Interviewer: What surface does the binder cover?

Designer: A patch of helices, strands and loops on the bacterial ribonuclease VapC, mixing leucines, charged side chains and exposed backbone. The structures are computed, and every verdict on binding comes from a prediction about the interface, not a measurement.

Interviewer: The target sequence is: MIAADTSLLVAGFATWHEAHEVAHGLVRERPFVPAHVALETYSVLTRLPPPHRVPAKVAGDFVRRVIEGRILVPPDDVFDEVIRLAARRQISGGAIFDAFIALTVLRNGATLSTRDRRALRTYEAVGVRYELLDLG

The starting nanobody is: QVQLQESGGGLVQAGGSLRLSCAASGSPISKYQTTWYRQAPGKQREWVATMNDKGVEIYASSVEGRFTLSRDNAKNTVYLQMNSLKPEDTAVYYCNLTDRYGQYWGQGTQVTVSS

Structure prediction before any mutation:
């Protein structure tokens, strides 16, 4: 059971991305998508600088297609758990969202596929099983 | 492929202790993320604790400080040490192993905490 983070979905959409072919290959295998990743992917795609900025309809159509039947929902208690974990392990700032993604994946018994090396410290701190999908 | 056997459940008075075992065969347990769930009658299955394949431990807030995971690779077993047990800990406890390809469940072991 494989889940993707935002770094993977963005690379799988973006044909100009250096990791596109590898990321797109995994996206075609229909990985699960943590609920926060769905919204974050839309946000990232629609705020890219020109000429790469994705129109809202195009980003929406993509996100809706990849999440169909593939959403991982955070369990009800995950918000309390992620805040407690972040405070205890000194996860701060935007890294709390990486912790939330990781804990959602962990609580659903999945493995997180990622290409975001900056998130790995947070993923390891949460204890999610992950696989780094680098340039191949 | 991998087979699981939970054991160590039973009847205990509030404040007591039990140690649950999740013994694996067919594959090294250290290759898996090990998760304990519990389910009380009429309730949804509840997450209790997880140990990843690198030994990182995460606990539900309801059990943190009272429950402790450990792993013995030579016996191919993960343990859940449950201290300061409360009546609300009464449930069937399930061991679950996950890897990239799937997940594997034990049959469960009953824990009953009397007041």
């Amino acid at each position: 059971m494989i889940a993707a983070d935002t770094s993977l979905l963005v690379a799988g959409f973006a044909t100009w991305h250096e990791a596109h072919e590898v990321a797109h290959g995994l996206v075609r295998e229909r990985p699960f998508v943590p609920a926060h990743v769905a919204l974050e992917t839309y946000s990232v795609l629609t705020r890219l600088p020109p000429p790469h900025r994705v129109p809202a309809k195009v980003a929406g159509d993509f996100v809706r297609r990849v999440i169909e039947g593939r959403i991982l929902v955070p369990p009800d208690d995950v918000f309390d758990e992620v805040i407690r974990l972040a405070a205890r392990r000194q996860i701060s700032g935007g890294a709390i969202f990486d912790a939330f993604i990781a804990l959602t994946v962990l609580r659903n018994g999945a493995t997180l596929s990622t290409r975001d090396r900056r998130a790995l410290r947070t993923y390891e701190a949460v204890g999610v099983r992950y696989e780094l999908l680098d340039l191949g | 492929q991998v087979q699981l056997q939970e054991s160590g459940g039973g009847l205990v008075q509030a404040g007591g202790s039990l140690r649950l075992s999740c013994a694996a065969s067919g594959s090294p347990i250290s290759k898996y993320q090990t998760t304990w769930y519990r389910q009380a009658p009429g309730k949804q299955r509840e997450w209790v604790a997880t140990m990843n394949d690198k030994g990182v431990e995460i606990y539900a807030s309801s059990v943190e400080g009272r429950f402790t995971l450990s792993r013995d690779n030579a016996k191919n077993t993960v343990y859940l040490q449950m201290n300061s047990l409360k009546p609300e800990d009464t449930a069937v406890y399930y061991c679950n192993l996950t890897d990239r390809y799937g997940q594997y469940w034990g049959q469960g072991t009953q824990v009953t905490v009397s007041s």

Numbering runs sequentially along each chain, without an antibody scheme. What comes of asparagine 52 to aspartate and tyrosine 59 to serine, in the binder's CDR2 loop?

Designer: The pair is predicted to be deleterious. Binder Asn52 hydrogen-bonds to the backbone of target Gly127, while Tyr59 only grazes the target. Aspartate lacks the amide's hydrogen-bond donor, which may matter, but the variant cannot be placed reliably.

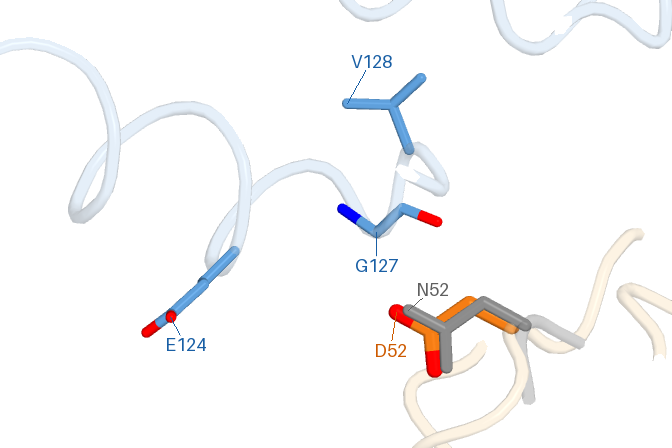
Asparagine 52 to aspartate, overlaid on the earlier pose, with the old side chain gray, the new one orange, and target Glu124, Gly127 and Val128 blue. Throughout, dashed lines are the polar contacts of just the one model drawn; a bond that most other predictions lack is treated as absent in the text.

Interviewer: And threonine 98 to isoleucine with aspartate 99 to tyrosine, in CDR3?

Designer: That ranks lower than the start. Binder Thr98 rests against target Gly109, and binder Asp99 brushes target Met1, Thr111 and Arg129. Larger side chains may fit poorly here, though their placement is uncertain.

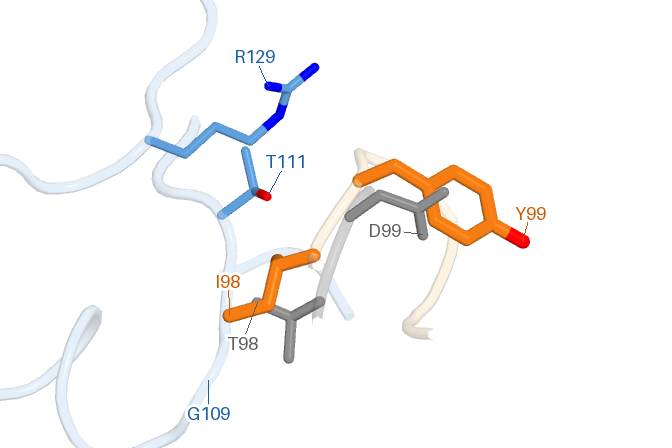
Threonine 98 to isoleucine and aspartate 99 to tyrosine, with target Gly109, Thr111 and Arg129.

Interviewer: What about glutamine 33 to leucine, tyrosine 59 to arginine and glycine 102 to arginine, one in each CDR?

Designer: They are expected to hurt, so the start remains the working design. All three original residues touch the target only lightly, and with no dependable new pose, the contacts don't explain the result.

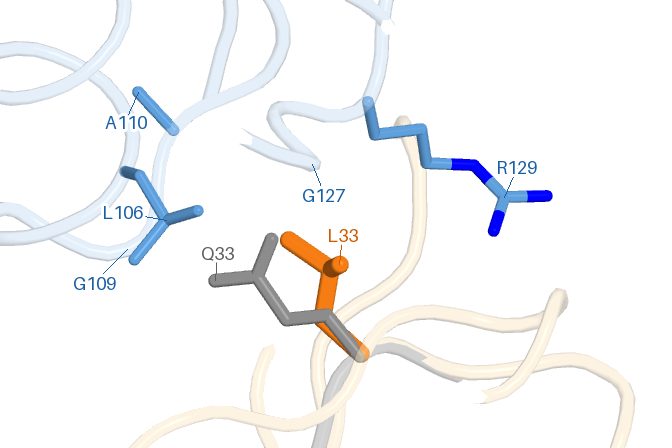
Glutamine 33 to leucine, with target Leu106, Gly109, Gly127 and Arg129.

Interviewer: This round pairs valine 56 to isoleucine with threonine 98 to asparagine.

Designer: It is predicted to bind better and becomes the working design. Binder position 56, in CDR2, trades packing on target Gly127 for a light touch on Glu124, while position 98 stays against target Gly109. Elsewhere, binder Tyr37 and Asp99 gain hydrogen bonds to the backbones of target Arg107 and Met1, respectively. These may outweigh a lost salt bridge to target Arg88, but neither edit can be credited alone.

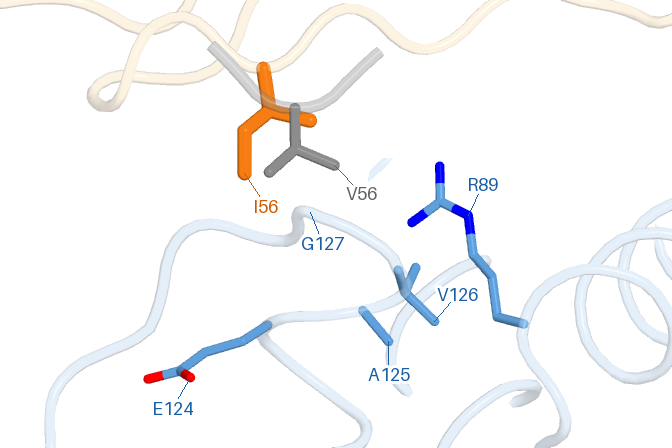
Valine 56 to isoleucine, with target Arg89, Glu124, Val126 and Gly127.

Interviewer: How do aspartate 53 to threonine, glutamate 57 to threonine and asparagine 98 to serine fare?

Designer: The variant is expected to be a weaker binder. In CDR2, Asp53 forms a salt bridge with target Arg129, which uncharged threonine cannot replace. Binder Ser98 scarcely reaches target Gly109, and position 57 has no lasting contact either way. CDR3 also loses hydrogen bonds to target Met1 and Gly109, so several losses may contribute.

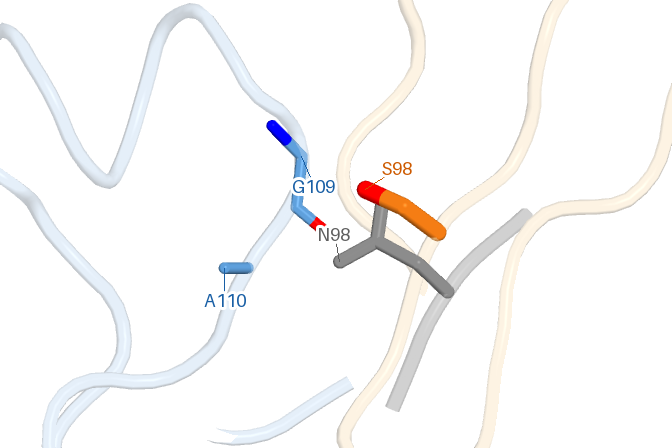
Asparagine 98 to serine, with target Gly109 and Ala110.

Interviewer: Take aspartate 99 to serine and tyrosine 101 to valine, both in CDR3.

Designer: They are predicted to be strongly deleterious. Binder Asp99 pairs backbone to backbone with target Met1, which binder Tyr101 merely skims. Serine could make that same bond, so the original side chains may be supporting the loop's shape. No trustworthy pose is available to check this.

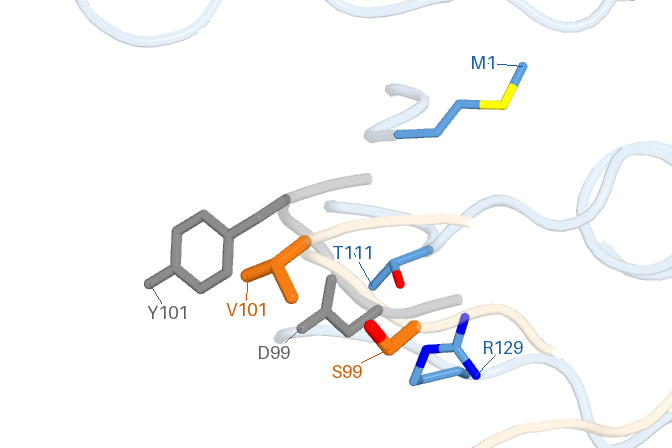
Aspartate 99 to serine and tyrosine 101 to valine, with target Met1, Thr111 and Arg129.

Interviewer: What if aspartate 53 to threonine comes with tyrosine 101 to isoleucine?

Designer: That ranks far lower. Binder position 53 loses its packing and salt bridge with target Arg129, while position 101 still grazes target Met1. Hydrogen bonds from binder Lys31, Tyr37 and Asp99 disappear too, although other contacts form. Both rounds with Thr53 fall behind, suggesting that the negative charge matters.

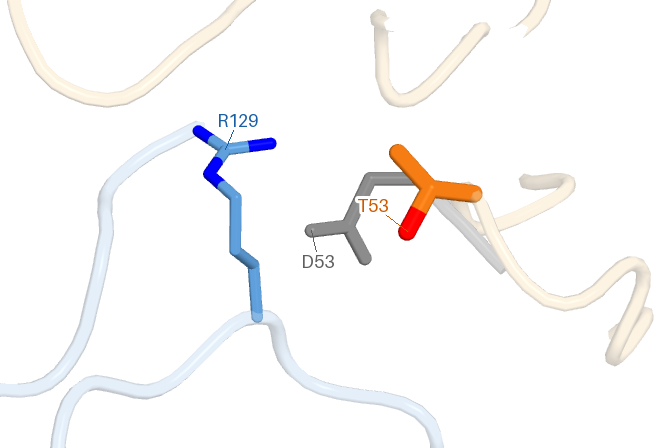
Aspartate 53 to threonine, with target Arg129.

Interviewer: And threonine 34 to valine, in CDR1, with glutamate 57 to threonine?

Designer: Those are predicted to be neutral and are not kept. Binder position 34 has no steady contact before or after, and Thr57 gains only a faint one with target Arg89. Gains and a loss elsewhere may roughly cancel.

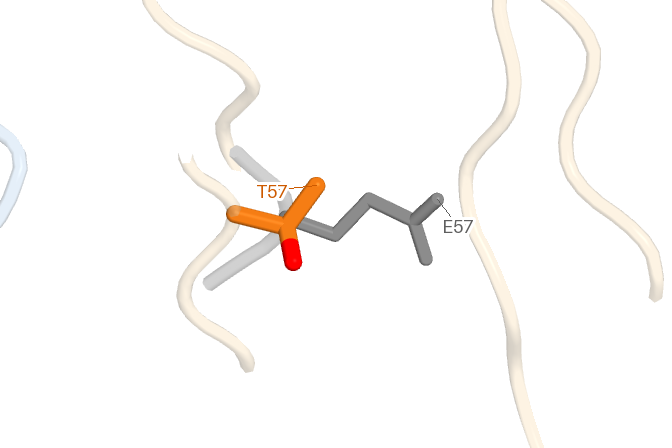
Glutamate 57 to threonine, with no target residue near enough to draw.

Interviewer: What happens with aspartate 99 to serine and arginine 100 to tyrosine?

Designer: The design is predicted to bind far worse. In CDR3, Arg100 engages the target by pairing backbones with Met1, lying against Ile2 and forming a salt bridge with Glu131. Tyrosine offers bulk without the positive charge. The new pose is unresolved, and the serine may share the blame.

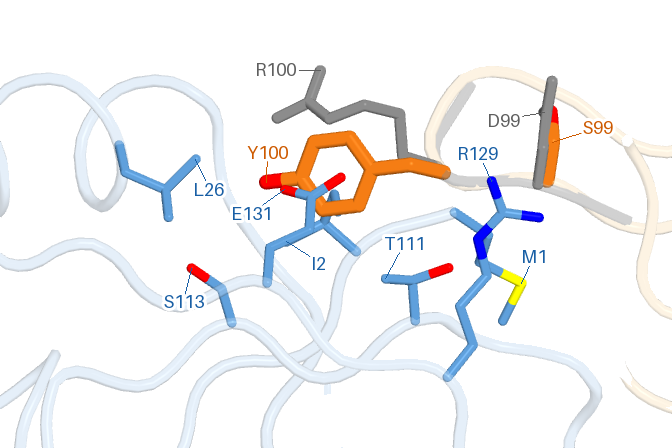
Arginine 100 to tyrosine and aspartate 99 to serine, overlaid on the earlier pose, with target Met1, Ile2, Arg129 and Glu131.

Interviewer: How about isoleucine 56 to aspartate with arginine 100 to serine?

Designer: Those are expected to hurt badly. Serine cannot keep the salt bridge to target Glu131, and aspartate brings negative charge to where binder Ile56 brushes target Glu124. Lost attraction and added repulsion are both plausible, but the model settles on no clear arrangement.

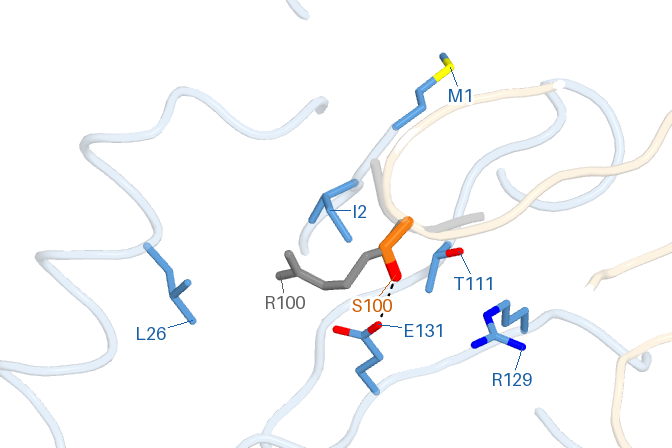
Arginine 100 to serine, with target Met1, Ile2 and Glu131.

Interviewer: Consider lysine 31 to tyrosine in CDR1 and threonine 50 to leucine in CDR2.

Designer: A much weaker binder is expected. Binder Lys31 hydrogen-bonds through its backbone to target Arg129, and binder Thr50 sits against target Leu106. A larger leucine might crowd that spot, though without a reliable pose the tyrosine is equally suspect.

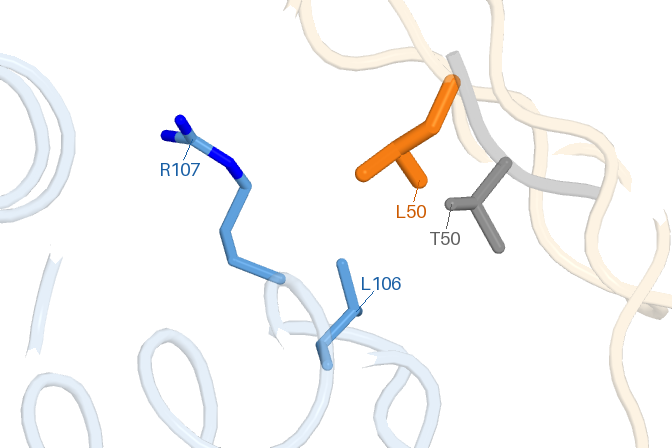
Threonine 50 to leucine, with target Leu106 and Arg107.

Interviewer: What do glycine 102 to arginine and glutamine 103 to asparagine do in CDR3?

Designer: They are predicted to be deleterious. Binder Gln103 lies against target Met1 and hydrogen-bonds to the target backbone at Asn108 and Gly109. Asparagine keeps only glancing contacts, probably because it is one carbon shorter. Binder position 102 barely meets target Met1 with either residue.

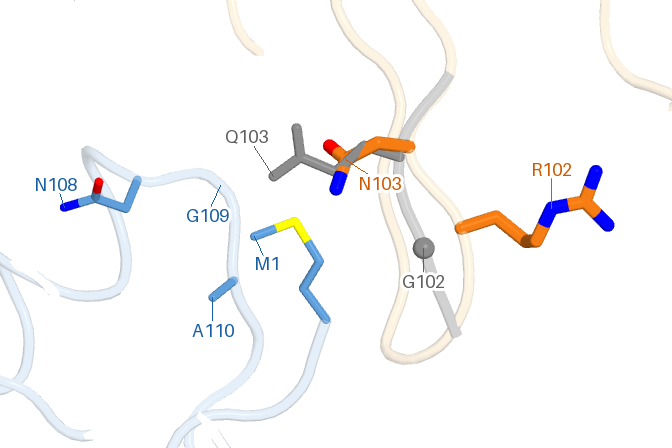
Glutamine 103 to asparagine and glycine 102 to arginine, with target Met1, Asn108 and Gly109.

Interviewer: And aspartate 53 to tyrosine with arginine 100 to leucine?

Designer: This ranks far lower than the working design. The edits remove the charged partners of target Arg129 and Glu131 together. The resulting geometry is uncertain, but hydrophobic bulk seems a poor substitute for those salt bridges.

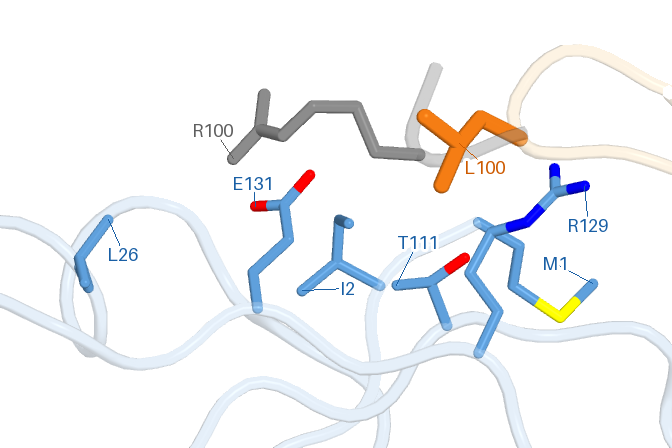
Arginine 100 to leucine, with target Met1, Ile2, Arg129 and Glu131.

Interviewer: What about threonine 50 to serine with asparagine 98 to serine?

Designer: The pair is predicted to be beneficial and is carried forward. Binder Ser50 eases away from target Leu106, while binder Ser98 stays against target Gly109 and adds a hydrogen bond to its backbone. Binder Gln33 gains one to the backbone of target Leu106, though binder Tyr37 and Gln103 each lose one. Since the same serine at 98 appears in a lower-ranked round, its effect may depend on the accompanying edits.

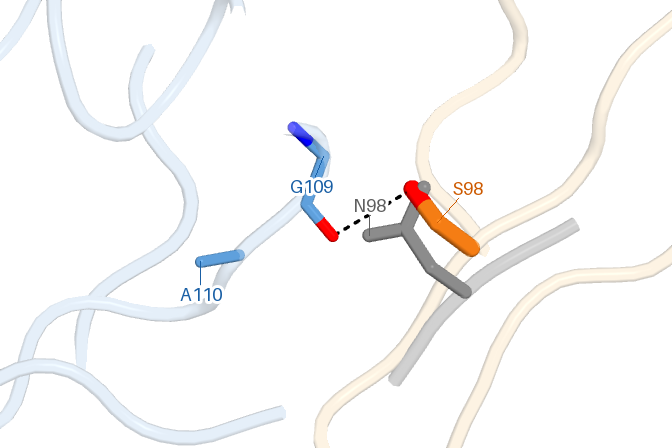
Asparagine 98 to serine, beside target Gly109 and Ala110.

Interviewer: From there, what follows from glutamate 57 to threonine, isoleucine 58 to threonine and serine 98 to asparagine?

Designer: They are expected to help, and all are kept. In CDR2, Ile58 rests on target Leu85 and Leu106. Threonine keeps the latter contact and adds a hydrogen bond to the backbone of target Val126, using a hydroxyl that isoleucine lacks. Binder positions 57 and 98 retain their bonds to target Arg89 and Gly109, and binder Tyr37 regains its bond to target Arg107. The hydroxyl is a plausible contributor, but no variant isolates it.

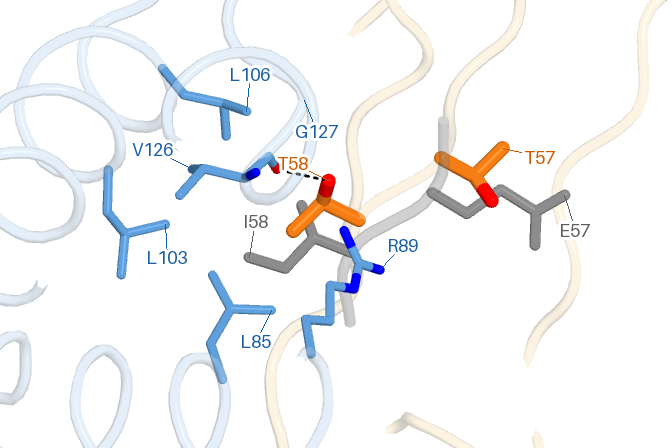
Isoleucine 58 to threonine and glutamate 57 to threonine, with target Leu85, Arg89, Leu106 and Val126.

Interviewer: Which design comes out best overall?

Designer: That one, which is predicted to bind far better than the start and has a confidently modelled interface. Its new residues are Ser50, Ile56, Thr57, Thr58 and Asn98.

Its sequence is: QVQLQESGGGLVQAGGSLRLSCAASGSPISKYQTTWYRQAPGKQREWVASMNDKGITTYASSVEGRFTLSRDNAKNTVYLQMNSLKPEDTAVYYCNLNDRYGQYWGQGTQVTVSS

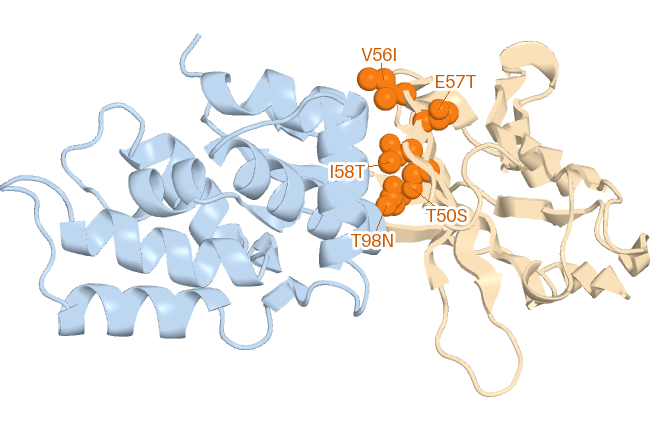
The whole final complex, with the target pale blue, the binder pale orange and side chains that differ from the start as orange spheres.

Interviewer: So what does this target want from a binder?

Designer: The predictions favor matched charges, especially binder Asp53 against target Arg129 and binder Arg100 against target Glu131. Binder Lys54 and Glu64 add salt bridges to target Glu124 and Arg88.

They also favor polar side chains that reach exposed target backbone: Gln33, Tyr37, Asn52, Thr58, Gln103, and asparagine or serine at 98. The binder's backbone at 99 and 100 pairs with target Met1, while framework Trp47, Thr58 and a small residue at 50 cover target Leu106.

Because the edits come in groups, single-position lessons remain inferences. With that caution, the predictions argue against removing the charges at 53 and 100, replacing binder Asn52, Asp99 or Tyr101, shortening the side chain at 103, or putting bulky hydrophobic residues at 50 and 98.